The target is an Mth938-like domain-containing protein from Hyphomicrobiales, possibly a single domain of a longer chain. The site considered here spans strands, a helical surface and neighbouring loops, and the binder is a 115-residue nanobody.

Target sequence: MLRPGDLTRLGDRAPIASYGGGGFRIGQTRHDGSILILAGGVYAWPSPDIETGCAAIIERIRAREPADFFLLGTGATQIFPTAAVREAFELAGLGIEPMATSSACRTYNILLAEQRHFAAGLIAI

Starting nanobody: QVQLVESGGALVQPGGSLRLSCAASGFTGSPLRMRWYRQAPGKEREWVAGMYPITGDTSYEDSVKGRFTISRDDARNTVYLQMNSLKPEDTAVYYCNVRSSGSYWGQGTQVTVSS

The two are predicted to dock like this:
């Protein structure tokens, strides 16, 4: 269960240099496993399931500096969240944009370079 | 400031084709997502097609797959919906929707497919 304040911080936000092998290279540092990228930094996402975790993720985002949308890397292929997850994000005024993790990494780097206000959850592949 | 203007809607015979345009202006930064929706009289608005312009990924509602194509002209900051093999069931007002920091809608363009 994901709770506010219970996330393990892995480092600062930086461009994703590479992905694969079950993890991500962010800046100069390799991180194994799935990750959440929030205003406060990069965090471990050990049970990477938006269906069970959406309420906690939404609460964490709203309790810290707001994001305009949540970029969701869903793994090897694009997987659309259920209507319940989409509705939860809509009620919170927070967009959710699902795509394959490879697409999400490229999108993340562009959005970061443009200094956009967003959060991301990236399921490792 | 942000403006989306759809055009290209018309009356067309079944089996015909139309190309809808959505001209976008006033955005700061790259658009994240572009979509077309449609709303027939007495029905709820439904998603038709979408794309992520940064990656070029596209997706389509089942009833339009193989007939409709979403595309973008980066130079003109315009999104298109090419509609082929039109059916009376495609009759609707078509809306452009774009996400950047927020989600924005155009005013719609009427497509009528008359047998």
């Amino acid at each position: 269960m994901l709770r506010p304040g219970d996330l393990t911080r892995l480092g600062d936000r930086a461009p994703i240099a590479s992905y694969g092998g079950g993890g991500f290279r962010i800046g100069q540092t390799r991180h194994d496993g799935s990750i959440l990228i929030l205003a406060g930094g990069v965090y471990a996402w050990p049970s990477p399931d938006i269906e069970t975790g959406c309420a906690a993720i939404i609460e964490r985002i709203r309790a810290r500096e707001p994001a305009d949308f949540f970029l969701l890397g869903t793994g090897a292929t694009q997987i659309f969240p259920t209507a319940a997850v989409r509705e939860a994000f809509e009620l919170a005024g927070l967009g959710i944009e699902p795509m394959a993790t490879s697409s999400a990494c490229r999108t993340y780097n562009i959005l970061l370079a443009e200094q956009r206000h967003f959060a991301a959850g990236l399921i490792a592949i | 400031q942000v403006q989306l203007v759809e055009s290209g809607g018309a009356l067309v015979q079944p089996g015909g084709s139309l190309r809808l345009s959505c001209a976008a202006s006033g955005f700061t930064g790259s658009p994240l997502r572009m979509r077309w929706y449609r709303q027939a009289p007495g029905k709820e608005r439904e998603w038709v097609a979408g794309m992520y312009p940064i990656t070029g990924d596209t997706s389509y509602e089942d009833s339009v797959k193989g007939r409709f194509t979403i595309s973008r002209d980066d130079a003109r900051n315009t999104v298109y919906l090419q509609m082929n093999s039109l059916k009376p069931e495609d009759t609707a007002v078509y809306y452009c929707n774009v996400r950047s920091s927020g989600s924005y809608w155009g005013q719609g363009t009427q497509v009528t497919v008359s047998s």

All structures and outcomes below are computed, and none has been measured. Residues are numbered sequentially along each chain, without an antibody numbering scheme. Each mutant is made from and compared with the baseline, the best design so far.

In the starting model, the binder's R33, Y52 and R99 converge on target E97, in a strand. Binder L32 lies against target F69 and E97, while I54, T55 and D57 of CDR2 meet the helical surface at target S103, T107 and I110. Binder S30 hydrogen-bonds to target E114 and R116, and S100 to R116.

The CDR2 pair I54→W and T55→D greatly weakens predicted affinity. The original side chains rest on target T107, I110 and S103, but the mutant cannot be placed reliably. The bulky indole or the new charge could be responsible.

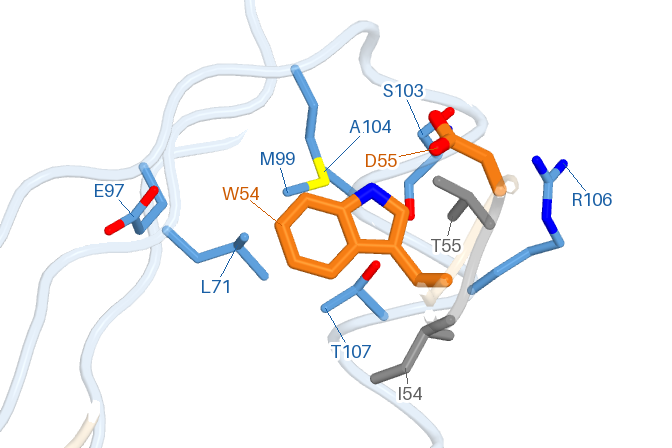
I54→W and T55→D laid onto the earlier pose near target S103, R106 and T107, with old side chains gray, new ones orange and target residues blue. Throughout, dashed lines are the polar contacts of just the one model drawn; only those that persist from model to model count as bonds in the text.

For R99→S with S100→N in CDR3, the computed verdict is strongly detrimental. Serine only grazes target E97, where arginine formed a salt bridge, and binder Y52 also loses its hydrogen bond to that glutamate. N100 still bonds to target R116, through the backbone, so the disruption around E97 is the likelier cause.

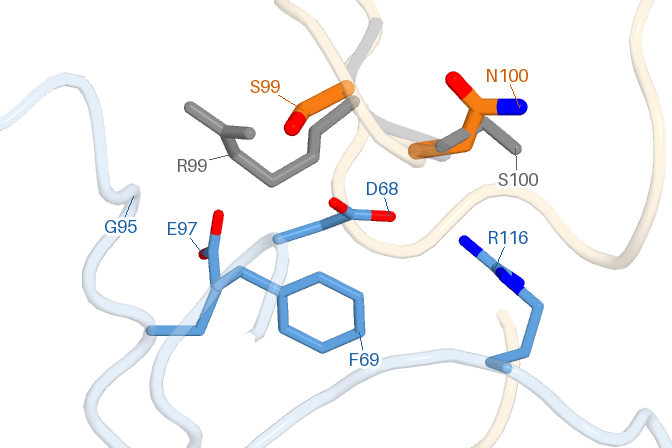
R99→S and S100→N with target F69, E97 and R116.

Turning to S30→R in CDR1, the prediction is favorable. Arginine replaces hydrogen bonds to target E114 with a salt bridge, reaches I110 and keeps the backbone bond to R116. A long cationic side chain seems to suit this acidic spot, and binder R35 also gains a salt bridge to target E97. The substitution enters the baseline.

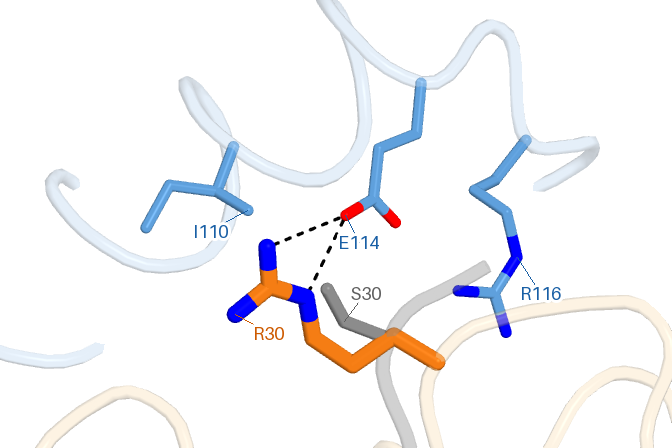
S30→R with target I110, E114 and R116.

The model estimates that L32→I, also in CDR1, boosts binding. The side chain keeps target F69 but exchanges E97 for L111, plausibly a better neighbour for a hydrocarbon, and binder S101 settles against target D68. The baseline now carries R30 and I32.

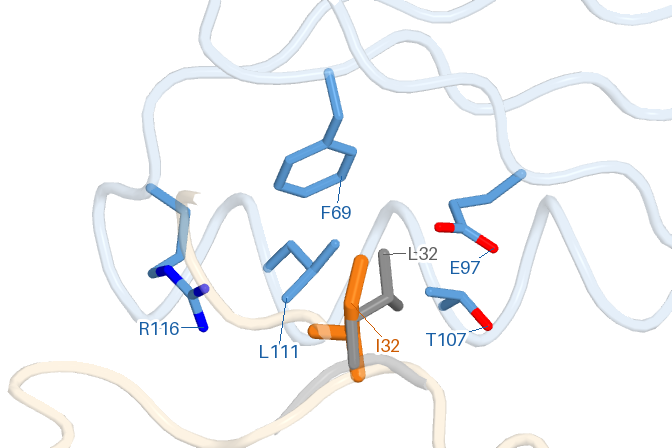
L32→I with target F69, E97 and L111.

With I32→L and Y52→F applied, binding is expected to fall sharply. Leucine returns from target L111 to E97. In CDR2, phenylalanine retains only target M99, giving up tyrosine's packing and hydrogen bonds at E97 and the P98 backbone. Binder R30 also fits less closely against target E114. This mutant alone cannot apportion the loss.

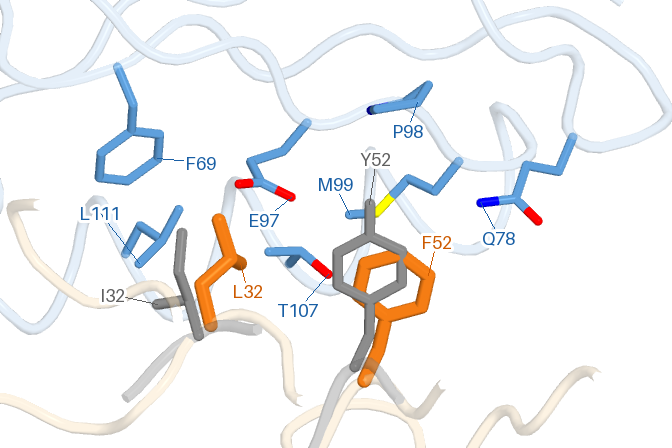
I32→L and Y52→F with target F69, E97, P98, M99 and L111.

I54→L is a probable impairment. In the baseline, isoleucine touches target T107, I110 and L111, whereas leucine misses T107. The two are equal in size, so the position of the branch appears to matter.

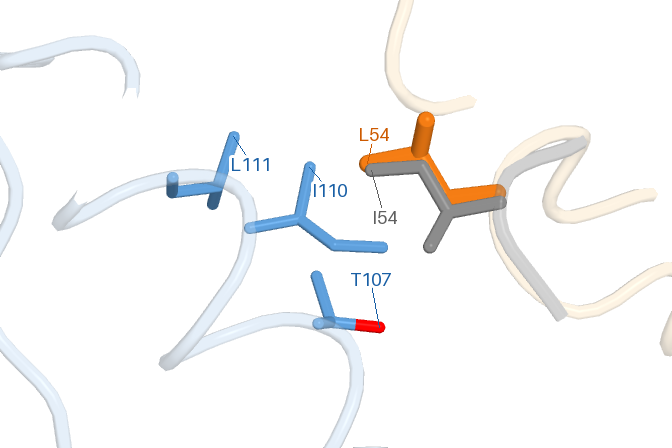
I54→L with target T107, I110 and L111.

Y52→F on its own greatly lowers predicted affinity. The ring again keeps only target M99, with no hydrogen bond to E97 or the P98 backbone. Since only a hydroxyl is removed, that group probably both supplies the polar bonds and holds the ring against the strand.

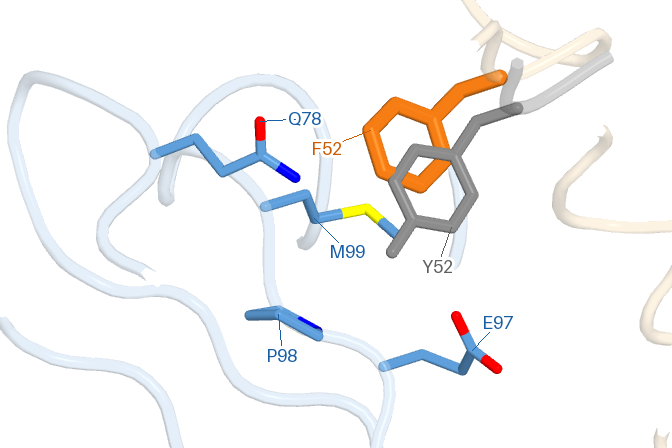
Y52→F with target E97, P98 and M99.

The CDR1 substitution R33→Y is judged highly detrimental in the model. Arginine lies along target E97 and pairs with its charge, whereas the tyrosine mutant has no dependable docking position. A rigid ring may fit poorly here, though no contacts are available to confirm this.

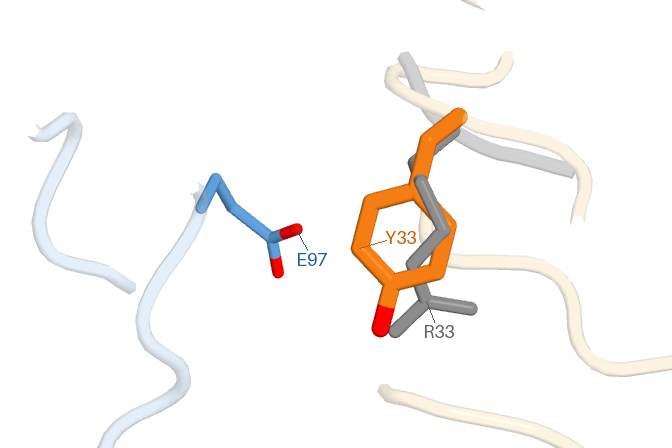
R33→Y with target E97.

For I32→T with S101→A, the prediction is very unfavorable. The smaller, more polar threonine keeps target L111 but loses F69, and alanine in CDR3 only brushes D68, against which serine sat. Either loosened contact could contribute.

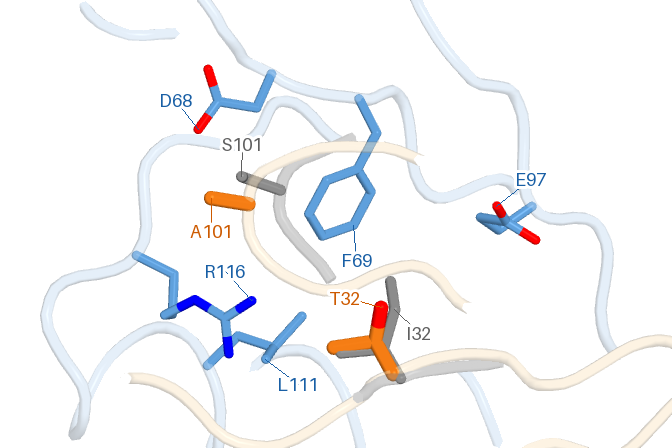
I32→T and S101→A with target D68, F69 and L111.

The model estimates that R33→M leaves binding about unchanged. Methionine still lies against target E97 but cannot form the salt bridge. A long, flexible side chain therefore seems sufficient, perhaps because binder R35 and R99 already supply positive charge. The baseline keeps R33.

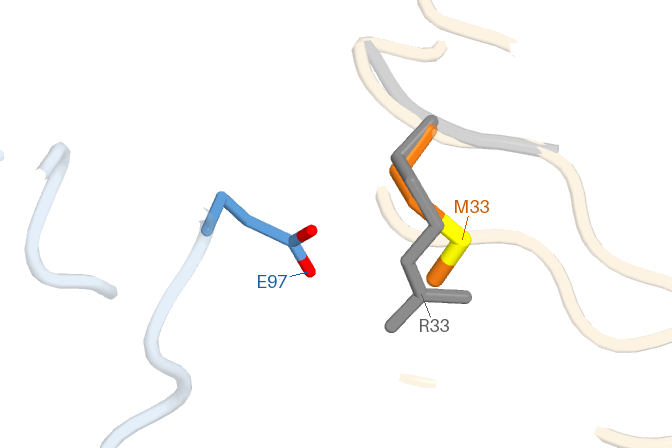
R33→M with target E97.

With G29→S and R35→F in CDR1, expected binding is much reduced. Serine moves closer to target R116, but phenylalanine makes no lasting contact where arginine paired with E97. Binder Y52 shifts its hydrogen bond from target E97 to Q78, and R30 loosens against E114. The weakened network around E97 is a plausible cause, although neither substitution is tested alone.

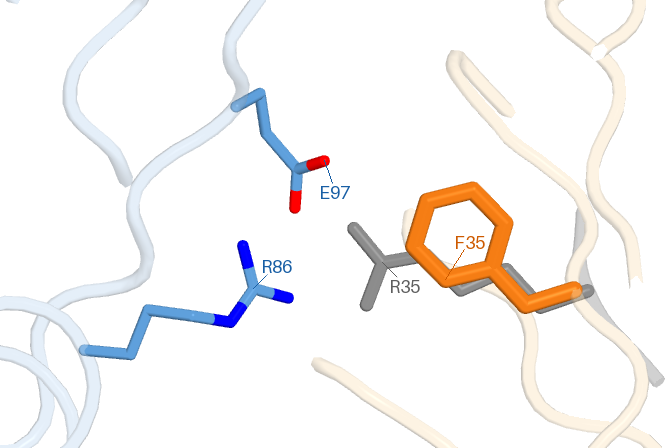
R35→F with target R86 and E97.

I54→P is a probable severe impairment. Proline keeps target I110 but loses T107 and L111, and binder Y52 leaves target E97 for Q78, suggesting that the constrained backbone reshapes CDR2. A new salt bridge from binder D57 to target R106 does not compensate.

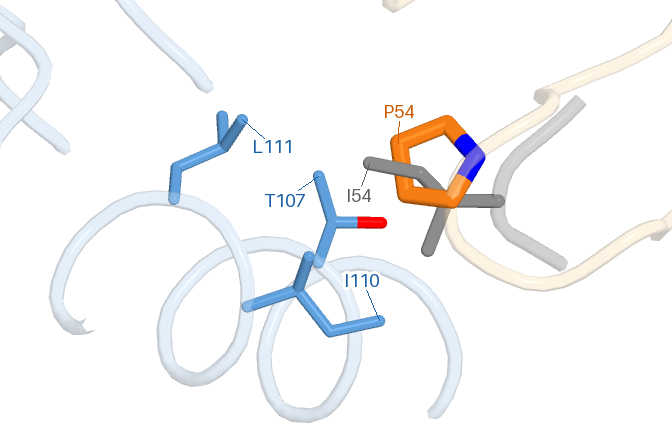
I54→P with target T107, I110 and L111.

S59→P, further along CDR2, markedly weakens predicted affinity. Serine only skims target Q78 and F80, and proline still skims Q78, so the local change explains little. Binder Y52, however, loses its hold on target E97 and its packing against P98, which points to an indirect effect on the loop.

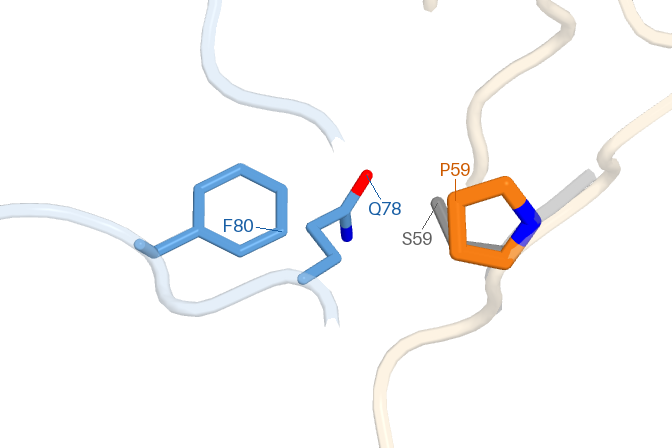
S59→P with target Q78 and F80.

For R33→E, the computed verdict is strongly detrimental. A carboxylate now sits beside target E97 in place of a salt-bridge partner. Binder Y52 loses its bond to that glutamate, and R99 leaves target F69. Given that neutral methionine is tolerated, repulsion probably matters more than the missing positive charge.

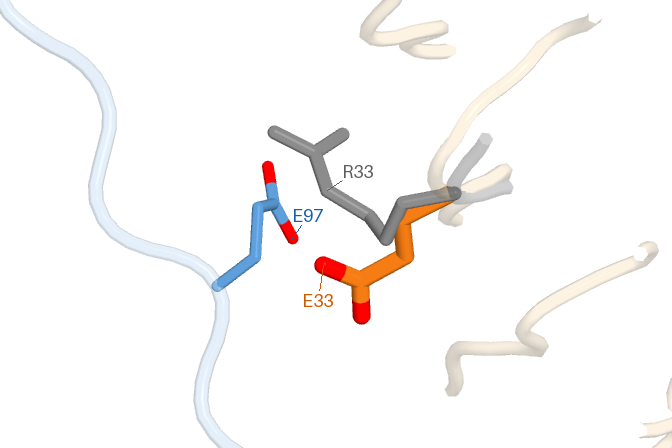
R33→E with target E97.

Considering R30→Q with T55→K, the prediction is very unfavorable. Glutamine cannot reproduce arginine's salt bridge to target E114, and lysine puts a positive charge where threonine touched target S103 and R106. Both are plausible liabilities, but the mutant yields no trustworthy arrangement in which to examine them.

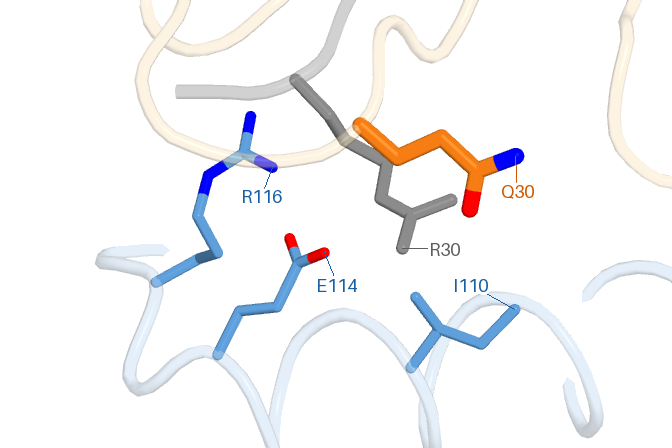
R30→Q with target I110, E114 and R116.

The model estimates that Y52→F with I54→R greatly diminishes binding. F52 again holds only target M99. R54 loses target T107 and L111, approaches the like-charged R116 and pairs with E114, while binder R30 loses that salt bridge. Because Y52→F is already very costly alone, the arginine's share is uncertain.

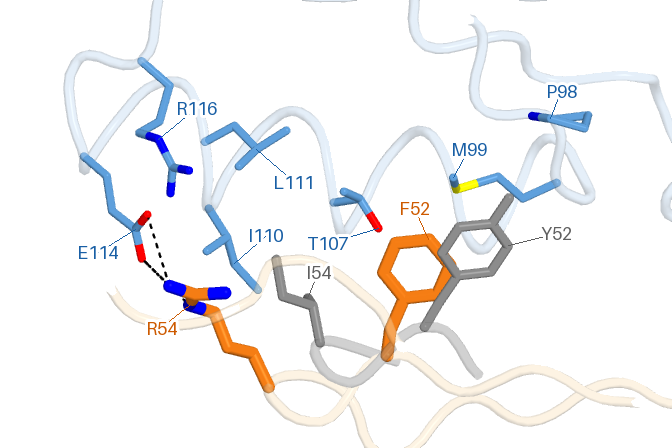
Y52→F and I54→R with target P98, M99, I110, E114 and R116.

With P53→F and T55→A applied in CDR2, binding is predicted to be enhanced. Neither proline nor phenylalanine at position 53 engages the target consistently. Alanine keeps target S103 but gives up R106, and binder S100 loses a backbone bond to target R116. These contacts do not explain the gain, and neither substitution can be credited alone. Both join the baseline.

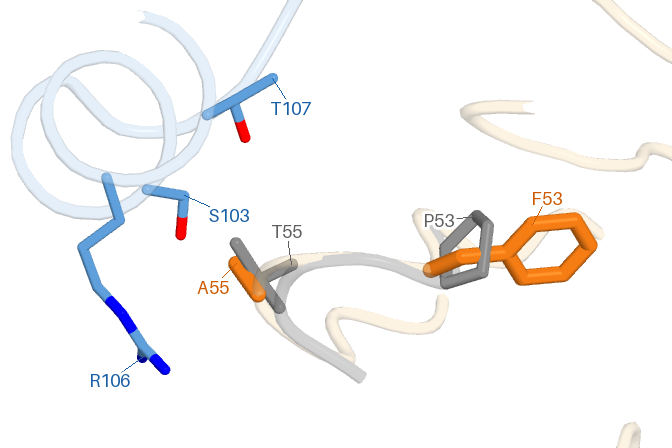
P53→F and T55→A with target S103, R106 and T107.

The best design thus combines S30→R, L32→I, P53→F and T55→A. Its interface is modelled with confidence, and its predicted binding is far better than that of the starting nanobody.

Final sequence: QVQLVESGGALVQPGGSLRLSCAASGFTGRPIRMRWYRQAPGKEREWVAGMYFIAGDTSYEDSVKGRFTISRDDARNTVYLQMNSLKPEDTAVYYCNVRSSGSYWGQGTQVTVSS

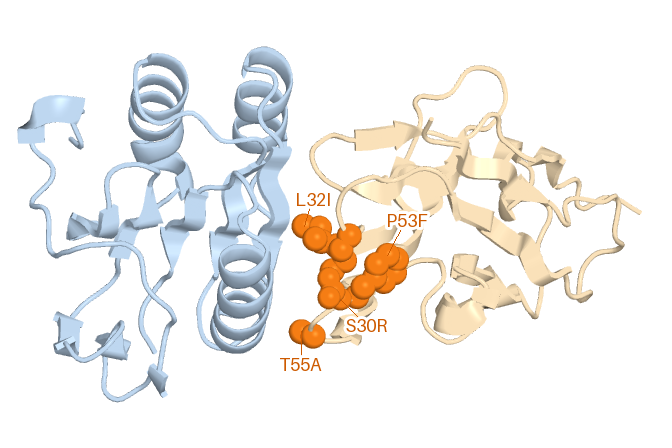
The final complex, with the target pale blue, the binder pale orange and side chains that differ from the start as orange spheres.

For this target, the predictions favor an interface centred on its E97. The binder should offer a tyrosine at 52, whose hydroxyl can bond to that glutamate and the P98 backbone, and keep arginines at 35 and 99, although these were only replaced in paired substitutions. Position 33 suits a long, flexible side chain, either arginine or methionine. Arginine at 30 pairs with target E114, and isoleucine is preferred to leucine both at 32, against target F69 and L111, and at 54, against T107, I110 and L111. Alanine at 55, beside target S103, is favored together with phenylalanine at 53. The predictions argue against an acidic or aromatic residue at 33, removal of the Y52 hydroxyl, and proline at 54 or 59, both of which draw Y52 away from target E97.